# A minibinder against a LytTR domain

The starting design is a 92-residue helical minibinder set against a LytTR family DNA-binding domain-containing protein from Lacticaseibacillus. All structures and binding outcomes here are computed predictions, not measurements.

Target sequence: MKIELHIDPNVAPEHADVYVQALTPPLQTALDQLGQVDQQWWGYQDKQIIPLDLRHLSLIRASDDTVTAYRVGGGPVQLRERLYQLEAALPSNFIRVSKGEIVNGDSIDHLSVGLNGLINIAMQDGQVAMVSRRYMRSLKERLGL

Starting sequence: EEEEYKLLKKAARGEPLTEEEVKRALRIFREKRQDRFFGERSREAVAKFLESDDPSEEIKEEFAKHARRRARIFLFLREVFEEEEEEKKKKQ

A model of the two together, with the target as the first chain:
């Protein structure tokens, strides 16, 4: 792949345009790493600002006016980003499974089928997410099914 | 194919894998786009195992946990989606 670097102190927002014939797993990994350069995520809990470790997030849930990140081995923290912003900026292992939930693929424990035929995702921290019907197609496509 | 499913099912049960089976399982995971589903923790567990000439029991266990989880998730979702496609065809 040919890469051309352009350094411009006036660029805003910082961006990269990538043109390929196909998206391969190695390429997706490289794009995730590029998107995380200089990215720092923050959580808010009891008037404290906590640096957020994406590796150990369980899931992110929107409810009413709040967006909450649940952590494997930690308590919940509030986020100031909306789900659509998180979906666009987080690495590809963060998967939106419904209007209100994004799960971390690295923190999934197991899957099951609910009474309505929809997929339930049991997280390693005990949280359970449900894949909505609208998001089933996206999940299938992500797995190459 | 059927041989891929036999290997993935072995991994899902937590059975020990030979070095050749590990290499083959990793190739299958890459081909099935599971890297899009799993992030840095999974990649680290795999890398630690592959970079070790004589991995410790802790490194072996961490790799086995991630391999088992990957296999179980993939097999479950494939069965769910294939079953839904077959039911649609029968009802049409």
């Amino acid at each position: 792949m040919k890469i051309e670097l352009h350094i411009d102190p006036n660029v805003a927002p910082e961006h990269a345009d990538v043109y390929v014939q196909a998206l391969t797993p190695p390429l997706q990994t490289a794009l995730d790493q590029l998107g995380q350069v200089d990215q720092q995520w923050w959580g808010y809990q009891d008037k404290q600002i906590i640096p957020l470790d994406l590796r150990h997030l369980s899931l992110i849930r929107a409810s009413d006016d709040t967006v909450t990140a649940y952590r494997v081995g930690g308590g919940p923290v509030q986020l100031r980003e909306r789900l659509y912003q998180l979906e666009a900026a987080l690495p590809s292992n963060f998967i939106r499974v419904s209007k209100g939930e994004i799960v971390n693929g690295d923190s999934i424990d197991h899957l099951s089928v609910g009474l309505n035929g929809l997929i339930n995702i049991a997280m390693q921290d005990g949280q359970v997410a449900m894949v909505s019907r609208r998001y089933m197609r996206s999940l299938k496509e992500r797995l190459g099914l | 194919e059927e041989e891929e499913y036999k290997l993935l099912k072995k991994a899902a049960r937590g059975e020990p894998l030979t070095e050749e089976e590990v290499k083959r399982a990793l190739r299958i995971f890459r081909e099935k786009r599971q890297d899009r589903f799993f992030g840095e923790r999974s990649r680290e567990a795999v890398a630690k195992f592959l970079e070790s000439d004589d991995p410790s029991e802790e490194i072996k266990e961490e790799f086995a946990k991630h391999a088992r989880r990957r296999a179980r998730i993939f097999l479950f979702l494939r069965e769910v989606f294939e079953e839904e496609e077959e039911e649609k065809k029968k009802k049409q």

A binder loop rests Phe37 among hydrophobic target residues, then leads into helix 3, whose first turn hydrogen-bonds to target Asp106. Helix 4 lies across target Leu111, Ile119 and Leu145, and its Glu85 forms a salt bridge with target Lys140.

Each trial edits the best design so far, called the template. Edited residues always belong to the binder, and the residues they contact belong to the target.

## The loop and the face of helix 4

Problem 1. In the loop, Asp35 rests against target Pro25, and Phe38 against Gly105. Does D35S+F38L make the association less stable?

Solution. Yes, predicted stability falls. The variant has no reliable placement on the target, so contacts cannot explain why.

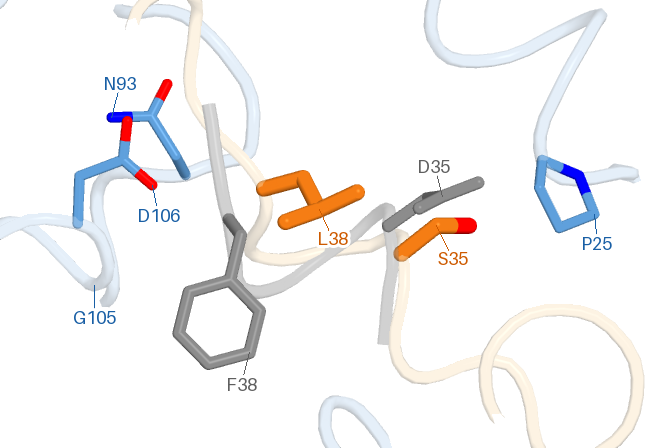
D35S+F38L near target Pro25, Gly105 and Asp106, with old side chains gray, new ones orange and target residues blue. Throughout, dashed lines are the polar contacts of just the one model drawn; the text counts only contacts that most of the models share.

Problem 2. Glu40 in helix 3 contacts target Arg55 and Asp106, while Phe81 in helix 4 lies against Met136, Lys140 and Leu145. Is E40D+F81L a weaker or stronger partner?

Solution. Weaker, the prediction suggests, and its position is uncertain. Both side chains shrink, so either might fall short of its partners.

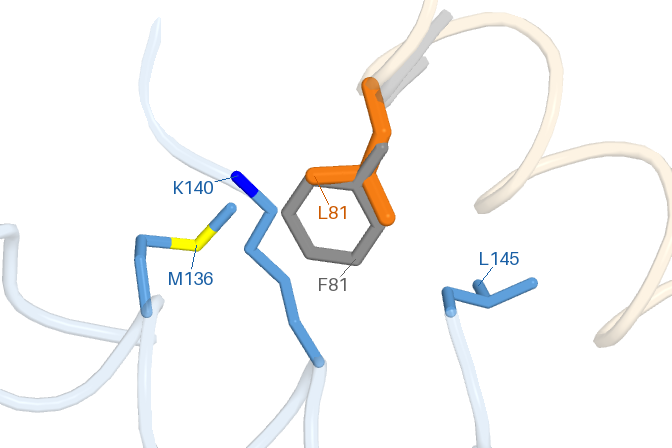
F81L beside target Met136, Lys140 and Leu145.

Problem 3. Phe38 meets target Gly105; in helix 4, Leu77 contacts Leu111 and Leu143, and Glu84 grazes Met136. Does F38H+L77V+E84V bind more tightly than the template?

Solution. No, predicted binding is essentially unchanged. His38 makes only glancing contact, Val77 trades Leu111 for Leu145, and Val84 has no steady partner. Binder Glu85 loses its salt bridge, which may therefore be dispensable.

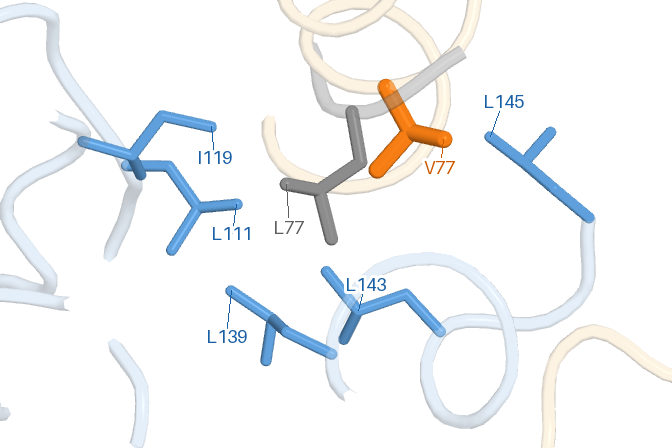
L77V among target Leu111, Leu143 and Leu145.

Problem 4. Loop residue Arg36 contacts target Gln28 and Arg142, and Phe38 meets Gly105. Arg69 in helix 4 hydrogen-bonds to the backbone of Gly105, Asp106 and Ile108. How does R36Q+F38L+R69K stack up?

Solution. Ahead in predicted binding, so it becomes the template. Gln36 hydrogen-bonds to the Arg142 backbone, Leu38 brushes Asn93 and Asp106, and Lys69 keeps the Ile108 bond while contacting Asp109. Binder Phe37 gains a backbone hydrogen bond with Asp106, so the loop may sit better. No single edit earns the credit; F38L also appeared in the unsuccessful first trial.

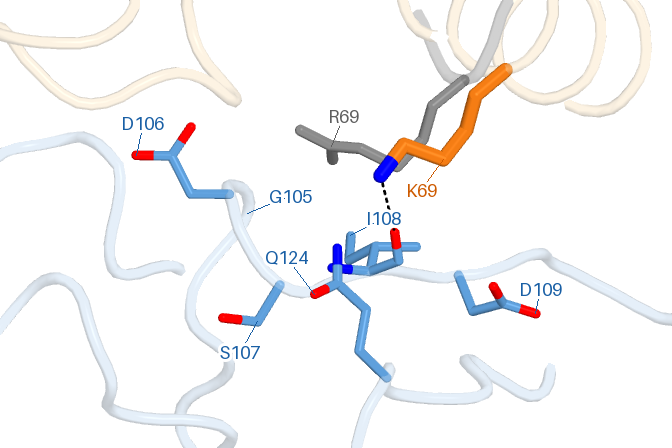
R69K near target Asp106, Ile108 and Asp109.

Problem 5. Phe37 nestles among target Ile95, Gly105, Ile108 and Leu143. In helix 4, Arg70 grazes Gly105 and Glu84 grazes Lys140. Is binding lost with F37R+R70L+E84N?

Solution. Yes, predicted binding declines sharply, and no dependable pose emerges. Burying a charge in a hydrophobic pocket is costly, making Arg37 the likeliest suspect of the three.

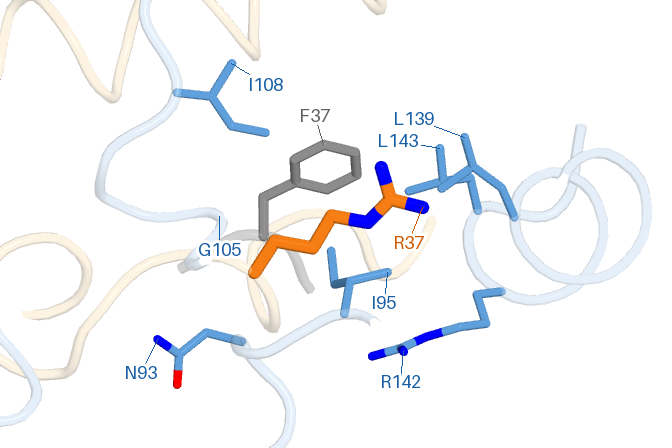
F37R, laid onto the template's pose, among target Ile95, Ile108 and Leu143.

Problem 6. Along helix 4, Leu77 contacts target Leu111, Phe81 contacts Met136, Lys140 and Leu145, and Glu85 pairs with Lys140. What is the binding outcome of L77H+F81W+E85D?

Solution. A predicted reduction. Trp81 extends to Leu111, Ile119 and Leu139, His77 shifts to Leu145, and Asp85 keeps the salt bridge. However, binder Phe37 loses Ile95 and Lys69 loses its Ile108 bond. The larger ring or polar histidine may disturb the overall fit.

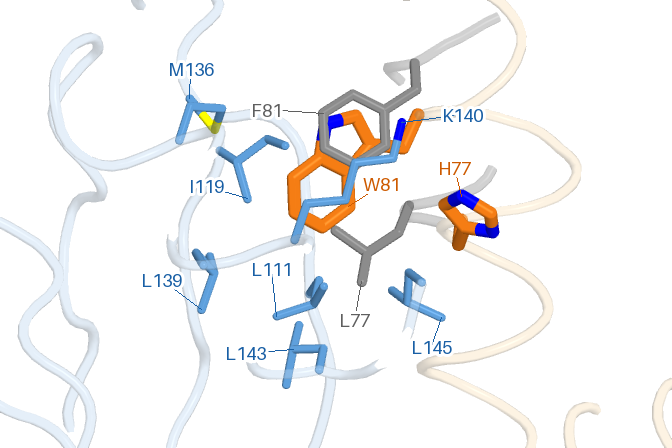
F81W+L77H near target Leu111, Ile119, Lys140 and Leu145.

## The entry to helix 3 and the middle of helix 4

Problem 7. Loop residue Gly39 hydrogen-bonds through its backbone to target Asp106, while Ala45 in helix 3 has no steady partner. Does G39S+A45R make the association less stable?

Solution. No, it is predicted to become more stable, and this is the new template. Ser39 keeps the backbone bond, adds a side-chain hydrogen bond to Asp106 and contacts Asn93. A small hydroxyl suits a carboxylate, so serine plausibly drives the gain, though Arg45, which has no steady target contact, could help indirectly.

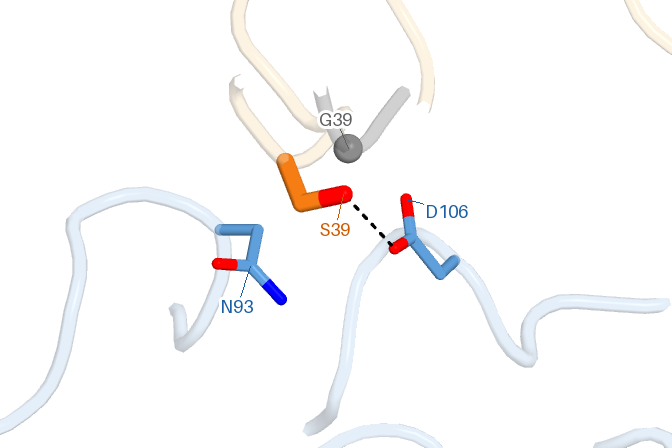
G39S beside target Asn93 and Asp106.

Problem 8. Arg41 in helix 3 lies against target Arg55 despite their like charges. In helix 4, Arg70 grazes Gly105 and Ile73 contacts Leu111. Is R41N+R70E+I73A a weaker or stronger partner?

Solution. Much weaker, by prediction, with no trustworthy pose. Alanine offers less hydrophobic surface and two positive charges disappear, but these effects cannot be separated.

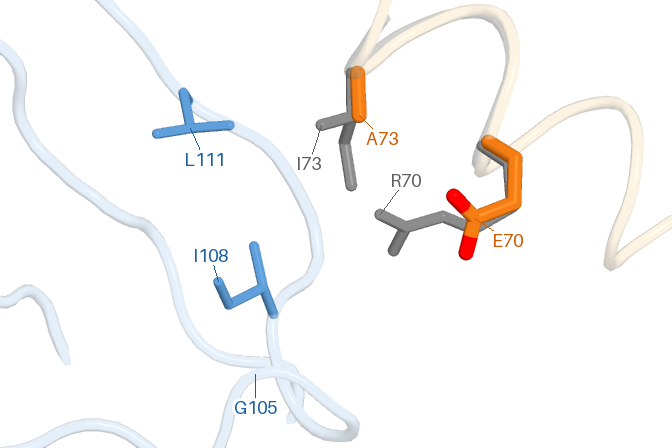
I73A+R70E near target Gly105, Ile108 and Leu111.

Problem 9. Lys48 in helix 3 and Phe63 in helix 4 make no lasting target contact; Ile73 meets Leu111. Does K48A+F63L+I73M bind more tightly?

Solution. No, modelled binding is about the same. Flexible Met73 reaches Ile108 as well as Leu111, without evident benefit. The other two positions stay off the interface.

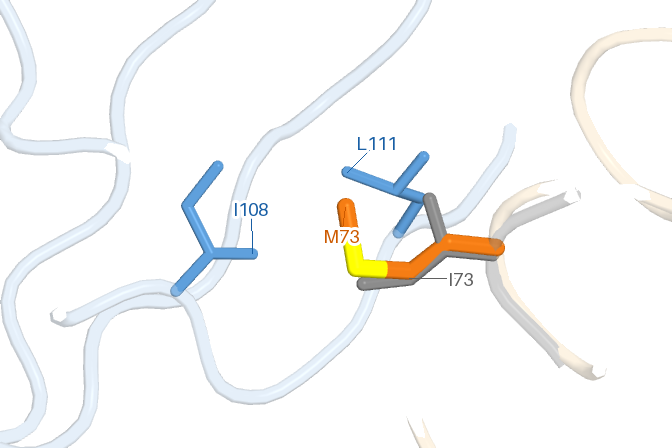
I73M beside target Ile108 and Leu111.

Problem 10. Ile73 meets target Leu111, and Phe76, a turn further along, spans Leu111, Ser112, Val113 and Ile119. How does I73M+F76V stack up?

Solution. Roughly level in the prediction. Met73 again adds Ile108, while Val76 gives up Val113 and Ile119. Binder Val80 and Phe81, respectively, pick up those residues, perhaps compensating for the missing ring.

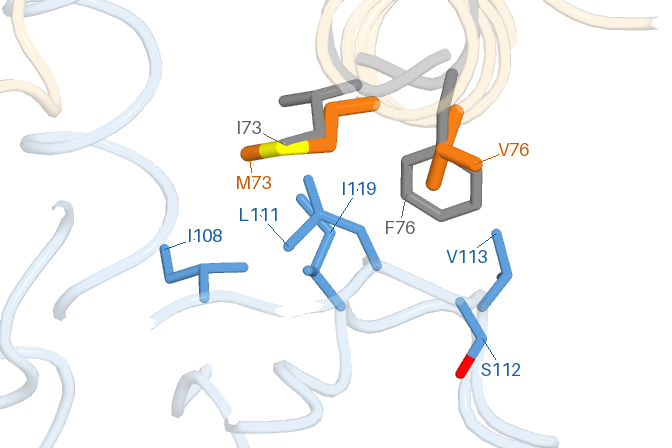
F76V+I73M against target Ile108, Leu111, Val113 and Ile119.

Problem 11. Phe81 lies against target Lys140 and Leu145, and Glu85 pairs with Lys140. Is binding lost with F81I+E85R?

Solution. Yes, computed binding declines. Ile81 keeps both partners, but Arg85 forfeits the salt bridge and only skims Leu145. A positive charge near lysine may be unwelcome, or isoleucine may fit less well than a flat ring.

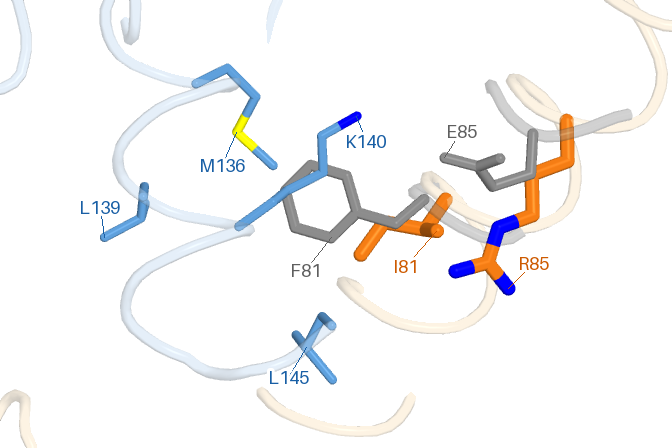
F81I+E85R near target Lys140 and Leu145.

## The outer surface and the contact rim

Problem 12. Neither Glu2 in helix 1 nor Glu44 in helix 3 steadily touches the target. What is the binding outcome of E2R+E44S?

Solution. No meaningful shift is predicted. Both replacements remain out of contact, which probably explains the tolerance.

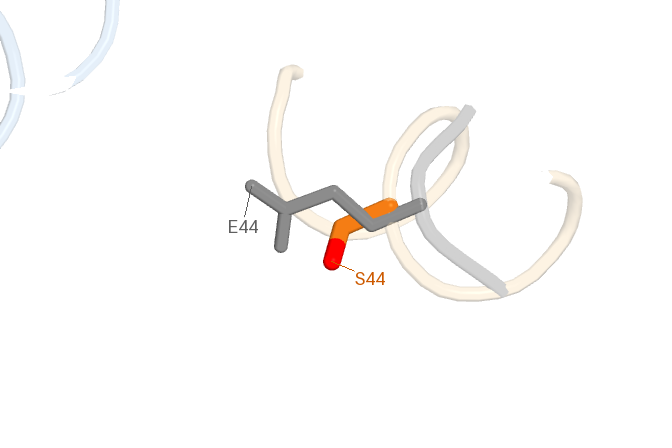
E44S, with no target residue close enough to draw.

Problem 13. Arg41 rests against target Arg55, and Leu77 against Leu111. Does R41I+L77I make the association less stable?

Solution. Yes, far less stable in the model. Ile77 adds Leu143 and Leu145, but Ile41 leaves the target, and binder Phe37 loses Ile95 and Leu139. Arginines can stack despite their charges, so Arg41 may help position the neighbouring loop.

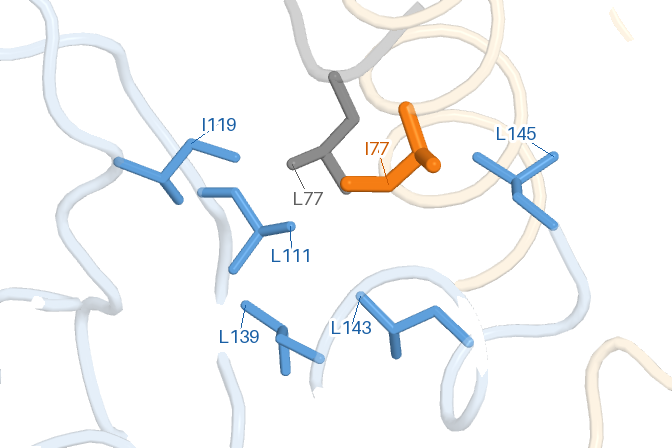
L77I among target Leu111, Leu143 and Leu145.

Problem 14. Leu38 brushes target Asn93, Gly105 and Asp106, while Ser39 contacts Asn93 and hydrogen-bonds to Asp106. Is L38F+S39G, which restores both starting residues, a weaker or stronger partner?

Solution. Far weaker, the model suggests. Phe38 presses against Gly105 and Asp106, Gly39 retains only the backbone bond, and binder Ser42 loses its hydrogen bond to Asp106. The missing hydroxyl, the bulkier ring or both may unsettle this polar site.

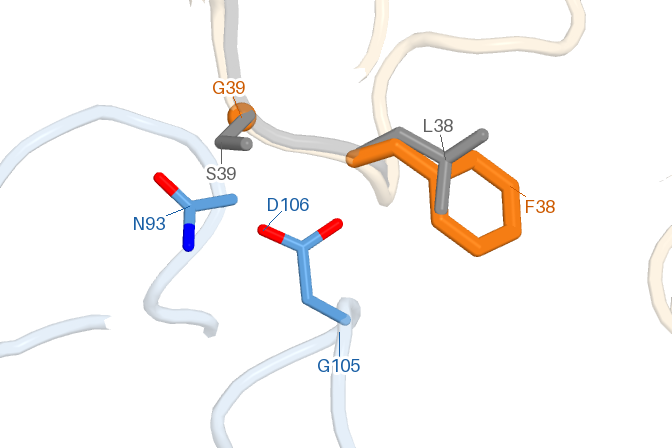
S39G+L38F beside target Asn93, Gly105 and Asp106.

Problem 15. Arg33 in the loop grazes target Leu143, Arg41 lies against Arg55, and Glu85 pairs with Lys140. Does R33F+R41N+E85Q bind more tightly?

Solution. No, predicted binding is much weaker. Phe33 still only grazes Leu143, Asn41 hardly reaches Arg55, and Gln85 loses contact. Binder Gln34 also loses its hydrogen bond to the Leu143 backbone. Replacing Arg41 again accompanies a large drop, though never in isolation.

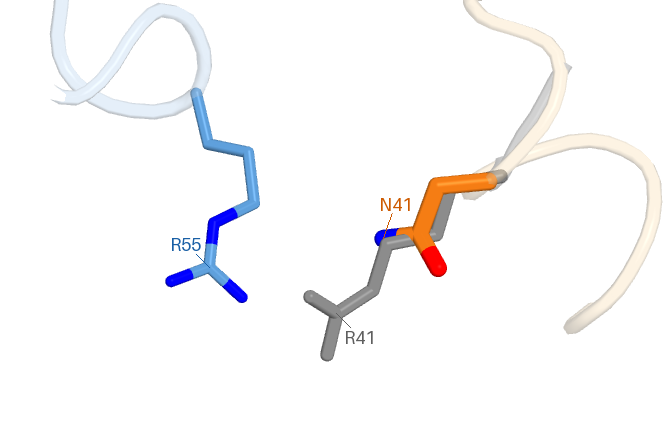
R41N near target Arg55.

Problem 16. Ser42 in helix 3 hydrogen-bonds to target Asp106; Lys48, and Glu87 in helix 4, have no steady partners. How does S42R+K48A+E87D stack up?

Solution. About level, as modelled. Arg42 merely brushes Asp106, and the other replacements stay clear. Binder Arg41 also stops packing against Arg55, so neither lost contact looks essential, and Arg41 may matter for another reason.

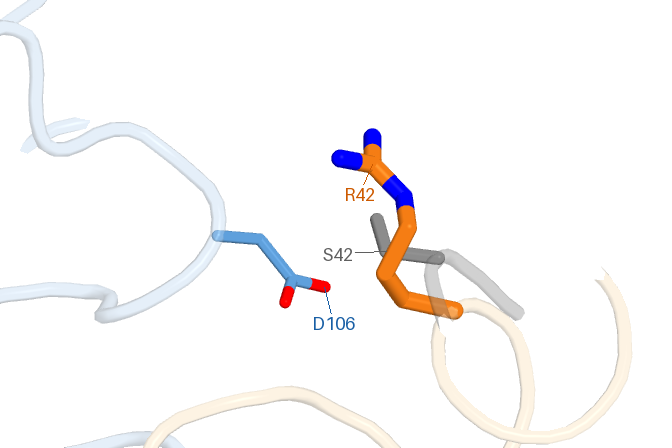
S42R beside target Asp106.

## The hydrophobic patch around target Leu143

Problem 17. Arg33 grazes target Leu143, Arg78 in helix 4 grazes Leu145, and Phe81 contacts Lys140 and Leu145. Is binding lost with R33E+R78V+F81Y?

Solution. Yes, a steep decline is predicted. Glu33 and Val78 touch only lightly, Tyr81 loses Leu145, and binder Glu85 loses its salt bridge. The added hydroxyl may displace the ring, although the two arginine replacements could also contribute.

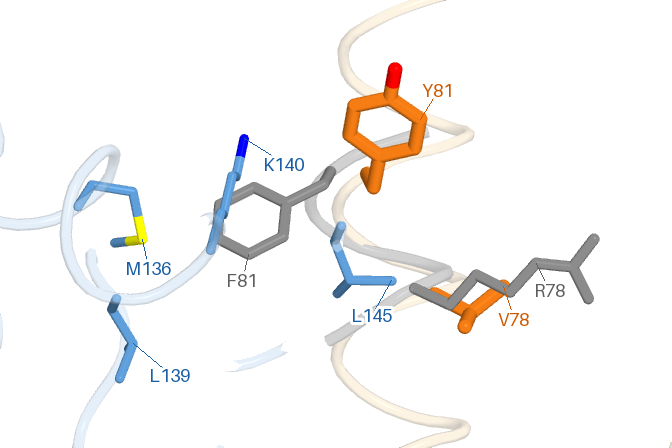
F81Y+R78V near target Lys140 and Leu145.

Problem 18. Pro16 sits in a loop off the interface, and Ile73 meets target Leu111. What is the binding outcome of P16R+I73M?

Solution. No appreciable change is computed. Arg16 finds no partner and Met73 again adds Ile108. Methionine and isoleucine seem interchangeable here.

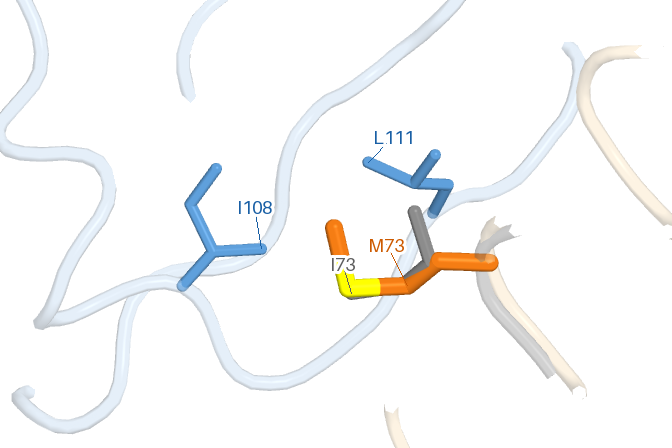
I73M against target Ile108 and Leu111.

Problem 19. Phe37 contacts target Ile95, Leu139 and Leu143, Leu38 brushes the Asp106 region, and Arg78 grazes Leu145. Does F37V+L38F+R78Q make the association less stable?

Solution. Yes, predicted stability falls greatly. Val37 no longer reaches Leu139, Phe38 rests on Gly105, Gln78 still grazes Leu145, and binder Ser42 loses its hydrogen bond. Valine may underfill the pocket, but L38F also featured in an earlier large drop.

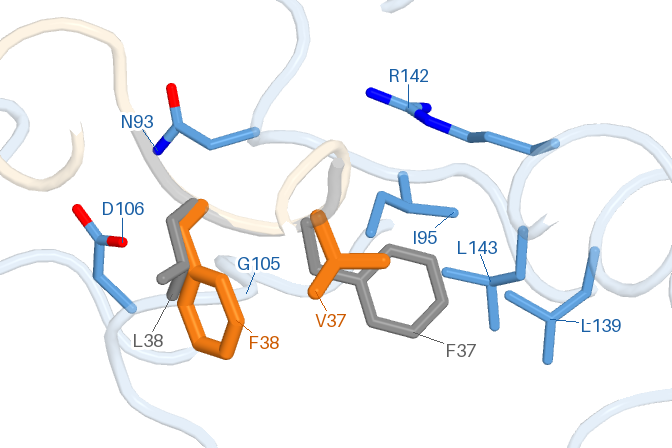
F37V+L38F near target Ile95, Gly105, Leu139 and Leu143.

## What this target wants

The best design comes from trial 7 and carries R36Q+F38L+G39S+A45R+R69K. It is predicted to bind far better than the start, with a confidently modelled interface.

Final sequence: EEEEYKLLKKAARGEPLTEEEVKRALRIFREKRQDQFLSERSRERVAKFLESDDPSEEIKEEFAKHARKRARIFLFLREVFEEEEEEKKKKQ

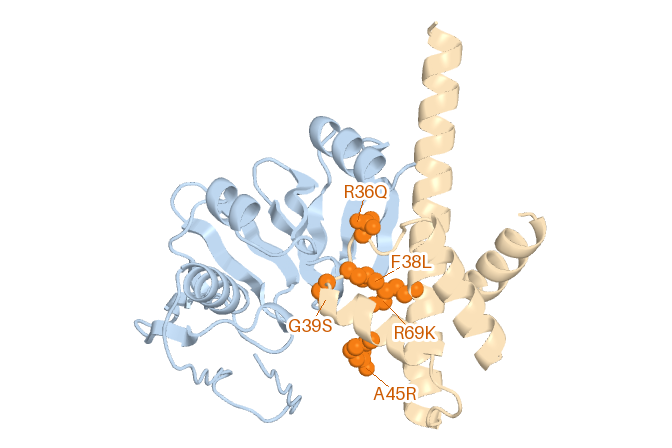
The final complex, with the target pale blue, the binder pale orange and side chains that differ from the start as orange spheres.

Because edits came in groups, individual preferences remain inferences. The predictions favor phenylalanine at binder position 37, against target Ile95, Leu139 and Leu143, and at 81, against Lys140 and Leu145. Every variant replacing either ring fares worse. Between them, binder positions 73, 76, 77 and 80 present a hydrophobic face to target Leu111 and Ile119, with some latitude in size.

Around target Asp106, the predictions favor binder Leu38 followed by the hydrogen-bonding Ser39. Binder Gln36 and Lys69 accompany them, bonding with target Arg142 and Ile108. Binder Arg41 is worth keeping despite its like-charged neighbour, and an acidic residue at 85 complements target Lys140, though that bridge may not be essential.

The modelled results argue against a charged or small residue at 37, restoring phenylalanine at 38, and reversing the charge at 85. They also caution against chasing extra contacts, since several variants touch more of the hydrophobic patch with no gain in predicted binding.